Binder design against a DUF6318 domain-containing protein from Arthrobacter

Target sequence: MNIPVPEKPALADENSVEGLEAFTEWWFELLNYAQATNDFEPLWAVTDKGCKTCTNFEDFVQASYSDEGWIAGGDVKVQSFDSTLEPTVDGTIDSYVSTTQAALTVYGQKGAPKEYFDAYSEPRVGLAISAHESGTWRMYDYGDITVSND

Starting binder: MPLSIDELIEELFEIALPIFRELIRAAREANGSISSSLTFAVIRAFIKSIKELLNSHFDDPEVRRILRDRIIRRVVREVRSKSPSPLMGFSSSQ

Here is the predicted structure of the unmutated complex.
């Protein structure tokens, strides 16, 4: 089944909080697309190679698709977004992103379930590090900052 | 002999981390859980506390900006959840 590449919102190129929010939401749609298809080209086109979370995610997805495996579920949804556009000394912008994620199942040969990850429906907060470069946004890194109970 | 920037960041981190953890702990205790909006408010309060600390100890605005950014990133790296989600926080190993 062919899944279309998520279309970039027109607002996603604007150097504004609203533009960065639109870019960030679309970025997660590209991440969801990569998870569903094992096609990372759209995600990497707007993501810096230094994003270790992205590399670890790609490694997980590629391993899951090996040996005729595939992934079902696992969509990440942005619930809320917070950024002031205040640049860091590196010229990047910090944004705090609240997300939920659907349950994810890794299937193997003949549809045998191999691995299961529970949904998280209580939103978790991550730090997204971005920059507006030559009229478009670029994601440099993303990482969960959800505080542990311990 | 003055501290290097890296040494100073680590000293300030030792002050900053307990502040962040206490803000989160107090928010969870008052509510039993923590919503996204409450988490954002905690993060904003934390950043404000760091800015105030730096304003009271450093006159150079550029030094304050460098330390602010580095302390925030250092705290974030420390408090990162080890959630079983493949998307959430496997960017570093123990």
């Amino acid at each position: 089944m062919n899944i279309p590449v998520p279309e970039k919102p027109a607002l996603a190129d604007e150097n504004s909080v609203e533009g960065l929010e639109a870019f960030t939401e679309w970025w997660f749609e590209l991440l969801n697309y990569a998870q569903a298809t094992n096609d990372f080209e759209p995600l990497w086109a707007v993501t810096d190679k230094g994003c270790k979370t992205c590399t670890n995610f790609e490694d997980f997805v590629q391993a899951s698709y090996s040996d005729e495996g595939w992934i079902a579920g696992g969509d990440v949804k942005v619930q809320s977004f917070d950024s002031t556009l205040e640049p860091t000394v590196d010229g990047t912008i910090d944004s705090y992103v609240s997300t939920t994620q659907a349950a994810l199942t890794v299937y193997g040969q003949k549809g045998a379930p191999k691995e299961y990850f529970d949904a998280y429906s209580e939103p978790r907060v991550g730090l997204a590090i971005s920059a507006h470069e030559s009229g478009t946004w670029r994601m440099y890194d993303y990482g969960d900052i959800t505080v542990s109970n311990d | 002999m003055p501290l290097s920037i890296d040494e100073l960041i680590e000293e300030l981190f030792e002050i900053a981390l307990p502040i962040f953890r206490e803000l989160i702990r107090a928010a969870r205790e008052a509510n039993g859980s923590i919503s996204s909006s409450l988490t954002f408010a905690v993060i904003r309060a934390f950043i404000k506390s760091i800015k105030e600390l730096l304003n009271s100890h450093f006159d150079d605005p550029e030094v304050r900006r460098i330390l602010r950014d580095r302390i925030i990133r250092r705290v974030v790296r420390e408090v990162r959840s080890k959630s079983p989600s493949p998307l959430m926080g496997f960017s570093s190993s123990q």

All structures here are predicted, and every binding outcome is computed from them, not measured.

The first design mutates the binder from F to N at position 40 and L to M at position 87. Predicted binding is greatly reduced, with no reliable pose. Binder F40, on helix 2, normally covers target S80, F81, D82, Y96, S98 and V125, while L87, in the C-terminal loop, meets target L31, F57, V76 and Q101. Methionine resembles leucine, so the small, polar asparagine is the likelier cause. The starting binder remains the reference, the best design so far and the basis for further mutations.

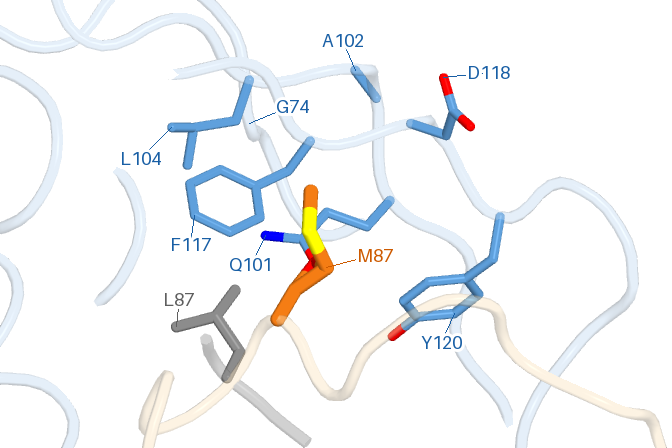
L to M at position 87 near target Q101, L104 and F117, with the old side chain gray, the new one orange and target residues blue. These views use one predicted model apiece and draw its polar contacts as dashes; the description keeps to bonds found in a majority of the models.

Following R to K at position 73 and F to Y at position 90, predicted binding is reduced, and neither is kept. On helix 3, lysine preserves the salt bridge to target D94 but loses arginine's hydrogen bond to target T92. The loop tyrosine gains hydrogen bonds to target Q35 and Q101, but binder S83 and S85 lose theirs to the target. New contacts can come at their neighbors' expense.

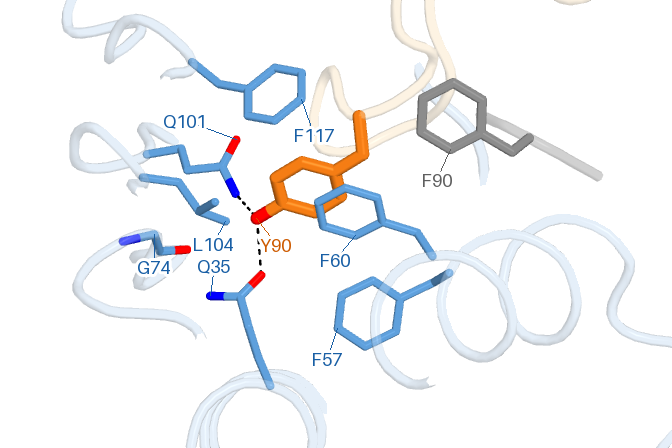
F to Y at position 90 near target Q35, F57 and Q101, with the old binder laid onto the new pose.

It seems that I to L at position 24, R to A at position 80 and L to Y at position 87 are together inconsequential for predicted binding. Leucine on helix 1 still touches target V147, and alanine settles against target I145. Tyrosine retains only target F57 among L87's partners. Gains and losses may cancel, and the reference stays.

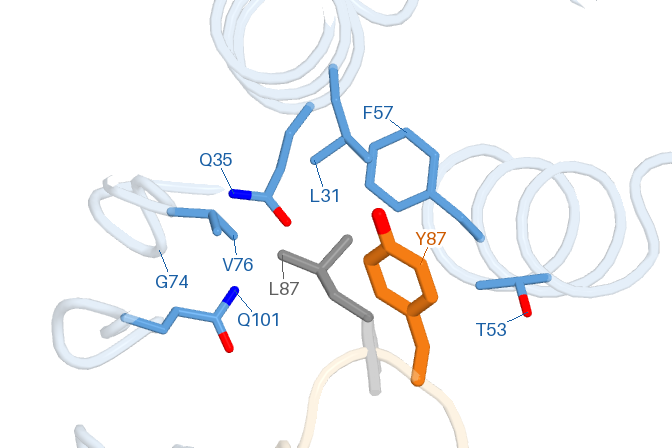
L to Y at position 87 near target L31, F57 and V76.

Predicted binding after L to F at position 87 and S to E at position 91 is essentially unchanged, and neither is adopted. Phenylalanine keeps target L31 and F57, while glutamate gives up serine's contact with target T53. This hydrophobic patch apparently accepts a ring as well as a branched side chain.

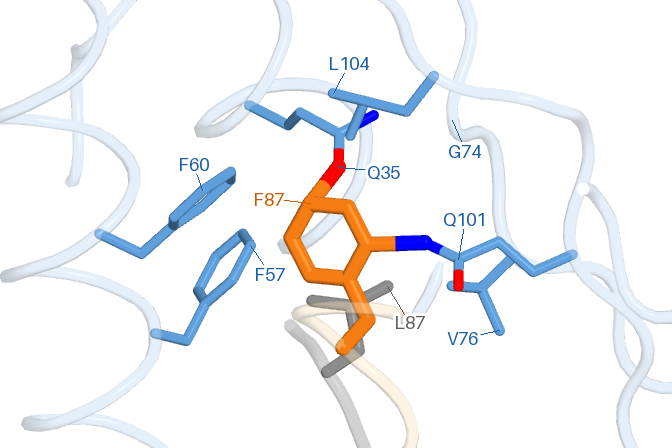
L to F at position 87 near target F57, F60 and V76.

Following F to K at position 40 and M to Y at position 88, predicted binding falls sharply, and no dependable complex emerges. Lysine puts a charge where a ring lay over target Y96 and V125. Tyrosine may also be too rigid to replace the loop methionine among target Y120, Y142 and D144. The reference is unchanged.

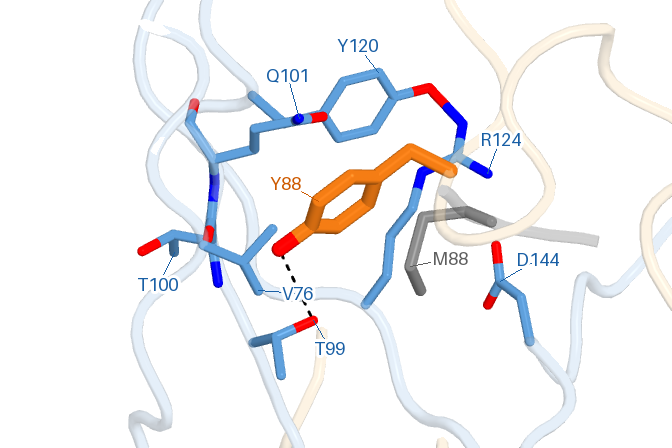
M to Y at position 88 near target Y120, R124 and D144.

It seems that V to M at position 79 and S to F at position 85 are favorable to predicted binding. Valine, at the end of helix 3, only grazed the target, whereas M79 hydrogen bonds through its backbone to target T146. In the loop, F85 trades serine's hydrogen bond to target Q101 for contact with target F57, Q101 and L104, plausibly burying more nonpolar surface. Either could contribute, and both enter the reference.

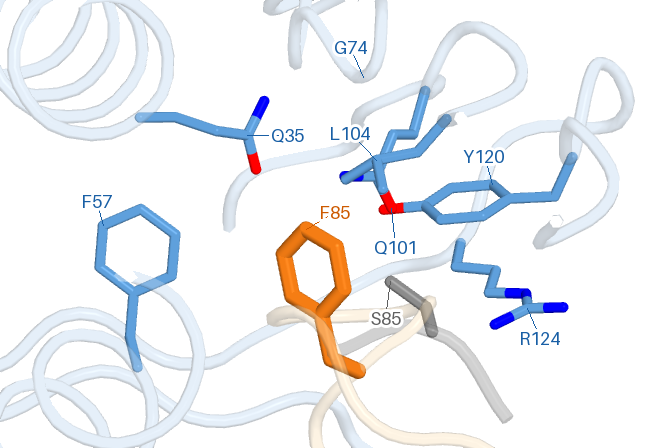
S to F at position 85 near target F57, Q101 and L104.

Predicted binding after R to L at position 65 and F to Y at position 90 is improved, and both are carried forward. Position 65, on helix 3, only brushes target V89 before and after. Y90 rests against target F117, which phenylalanine scarcely reached, and binder R73 takes over from R70 in a salt bridge with target D90. The same tyrosine appeared in a weaker prediction earlier, so its value may depend on its surroundings.

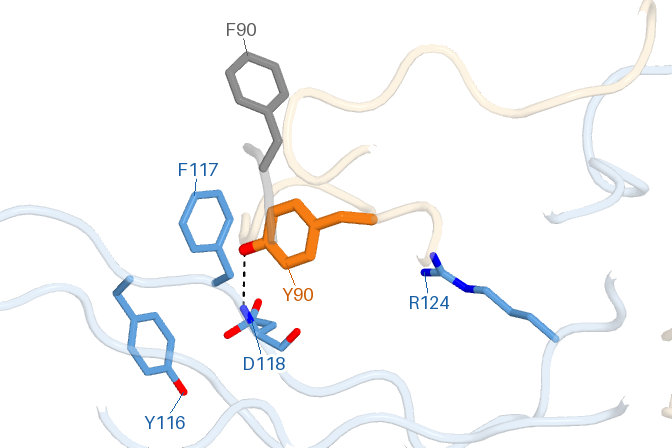
F to Y at position 90 near target F117 and R124, with the old binder laid onto the new pose.

Following S to E at position 81 and G to Q at position 89, predicted binding is greatly reduced, and both are dropped. The backbones of these loop residues had hydrogen bonded to target T146 and R124, respectively. Both bonds disappear and the binder shifts, also parting binder R28 from target V147. Longer side chains may not fit this arrangement of the loop.

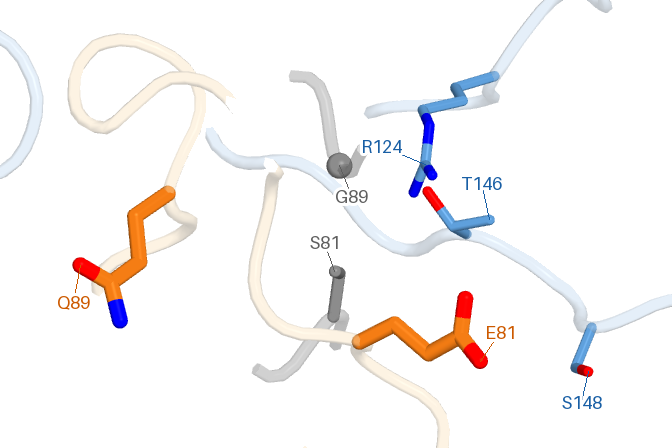
G to Q at position 89 and S to E at position 81 near target R124, T146 and S148, with the old binder laid onto the new pose.

It seems that F to D at position 40 and L to W at position 87 are strongly unfavorable to predicted binding, leaving no credible pose. Aspartate removes the ring and brings a negative charge toward target D82. Tryptophan might crowd the site by target L31 and F57, but polar replacements at position 40 have now accompanied this result with different partners. The reference stands.

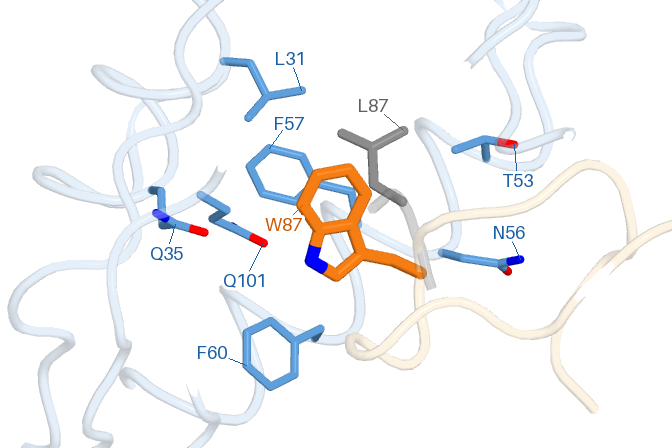
L to W at position 87 near target L31, F57 and F60.

Predicted binding after I to A at position 24 and D to E at position 69 is reduced, so neither is retained. Alanine still reaches target V147, though with less surface to offer. On helix 3, glutamate loses aspartate's hydrogen bond to the backbone of target V89 and approaches target D90, which probably repels it. Binder R73 also loses its salt bridge to that aspartate.

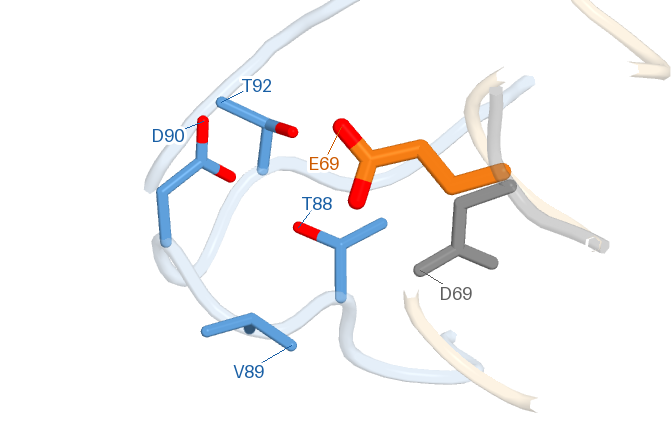
D to E at position 69 near target T88, V89 and D90.

Following R to I at position 44 and S to Q at position 81, predicted binding drops steeply, with no trustworthy pose and no change of reference. Isoleucine on helix 2 cannot reproduce arginine's salt bridge to target D82. Glutamine again lengthens the residue beside target T146, and because it is neutral, size may matter there regardless of charge. The two effects cannot be separated.

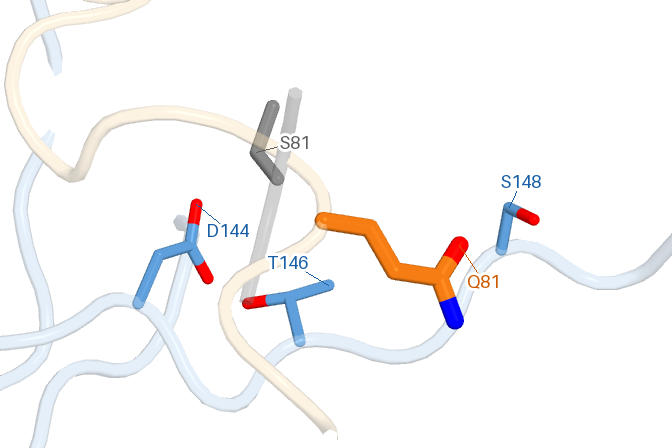
S to Q at position 81 near target D144, T146 and S148.

It seems that R to A at position 80 and L to H at position 87 are favorable to predicted binding, and both join the reference. Alanine exchanges a salt bridge with target D141 for contact with target I145, and histidine lies against the rings of target F57 and F60. The binder shifts, so that its R28 and I34 hydrogen bond to target S148 and N149, respectively. A80 earlier belonged to a design with no predicted gain, so the combination or the new pose may be what helps.

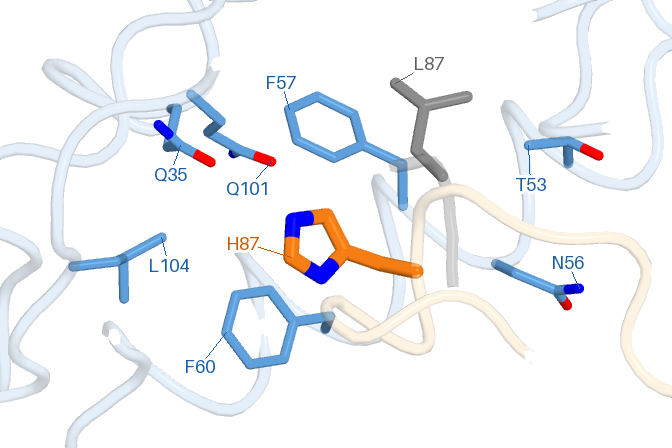
L to H at position 87 near target F57, F60 and Q101.

Predicted binding after R to E at position 28 and F to M at position 40 is reduced, and the reference is kept. Glutamate on helix 1 loses the hydrogen bond to the backbone of target S148, and binder I34 lets go of target N149. Methionine holds target Y96, V97, S98 and V125 but not S80 or D82. Unlike the designs with polar residues at position 40, this one keeps a pose, suggesting that hydrophobicity matters there.

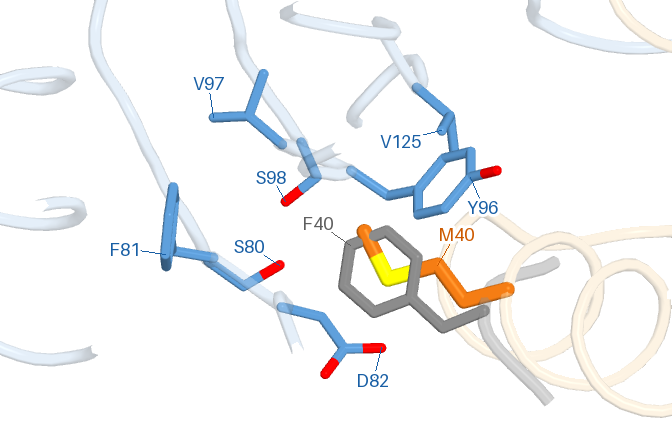
F to M at position 40 near target D82, Y96 and V125.

Following I to M at position 24 and I to D at position 34, predicted binding is greatly reduced, and both are discarded. Methionine only skims target V147. Aspartate, in the loop before helix 2, loses the backbone hydrogen bond to target N149 and sits marginally near target E122, a like charge. Together they may loosen the hold on the target's C-terminal stretch.

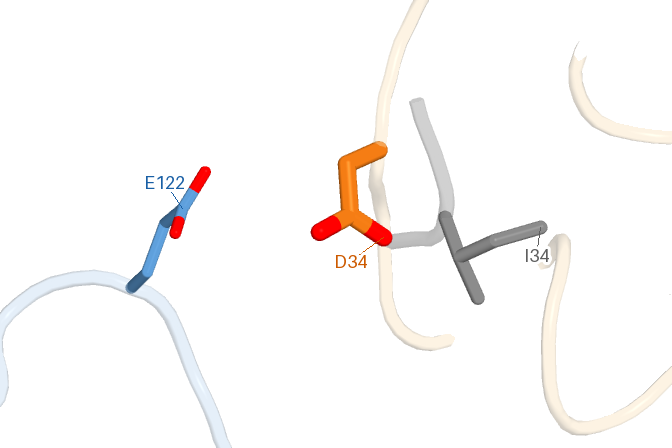
I to D at position 34 near target E122, with the old binder laid onto the new pose.

It seems that I to D at position 66, G to Q at position 89 and S to N at position 93 are favorable to predicted binding, and all are adopted. Position 66, on helix 3, still touches target V89, and position 93 remains without a lasting contact. Where glycine hardly engaged, Q89 hydrogen bonds to target T53 and the backbone of target D144, and binder Y90 now pairs its backbone with D144 too. Glutamine is thus tolerated in this pose, which casts more suspicion on E81 in their earlier pairing.

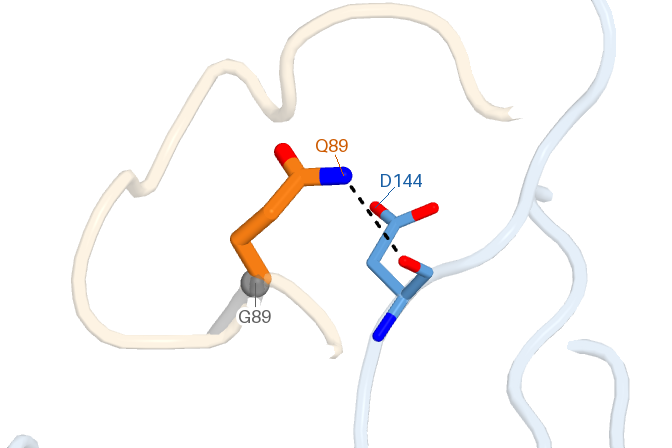
G to Q at position 89 near target D144.

Predicted binding after F to I at position 20 and R to H at position 73 is greatly reduced, with no convincing complex, and neither is kept. F20, on helix 1, had leaned on target V147. R73 had joined target T92, D94 and I129, and the shorter, mostly neutral histidine is unlikely to match its reach or salt bridge.

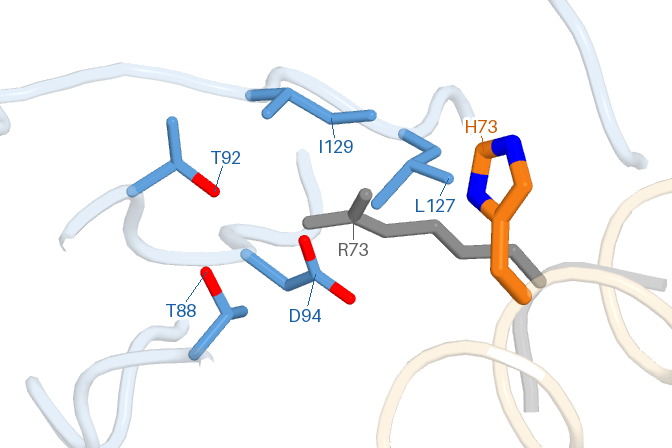
R to H at position 73 near target T92, D94 and I129, with the variant laid onto the earlier design's pose.

The best design overall carries L65, D66, M79, A80, F85, H87, Q89, Y90 and N93. Its interface is modelled with confidence, and it is predicted to bind far better than the starting binder.

Final binder: MPLSIDELIEELFEIALPIFRELIRAAREANGSISSSLTFAVIRAFIKSIKELLNSHFDDPEVRLDLRDRIIRRVVREMASKSPFPHMQYSSNQ

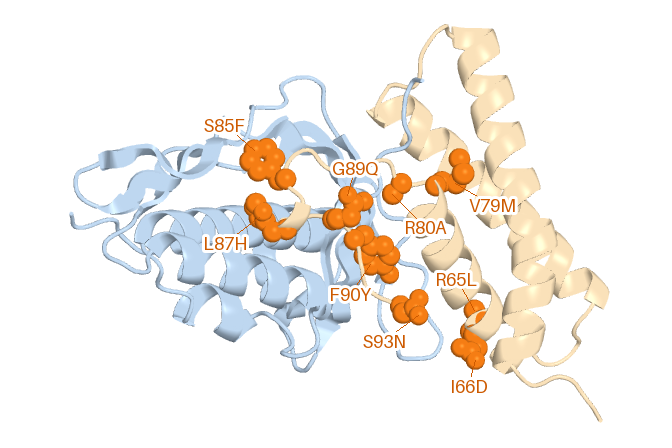
The whole final complex, with the target pale blue, the binder pale orange and side chains that differ from the start as orange spheres.

Since mutations always came in groups, the lessons for single positions are inferences. The predictions favor a large hydrophobic residue, preferably phenylalanine, at binder position 40 over target Y96 and V125, with nonpolar residues at positions 20 and 24 against target V147. They favor binder R44 and R73 opposite target D82 and D94, the short D69 by the backbone of target V89, and binder R28 and I34 along target S148 and N149.

In the binder's C-terminal loop, they favor small residues at positions 80 and 81, rings at 85 and 87 against the target patch of F57, F60, L104 and F117, and M88, Q89 and Y90 along target Y142 to I145, secured by backbone hydrogen bonds. They argue against polar or charged residues at binder position 40, longer side chains at 81, replacing the arginines at 28, 44 and 73, and bringing acidic groups close to target D82, D90 or E122.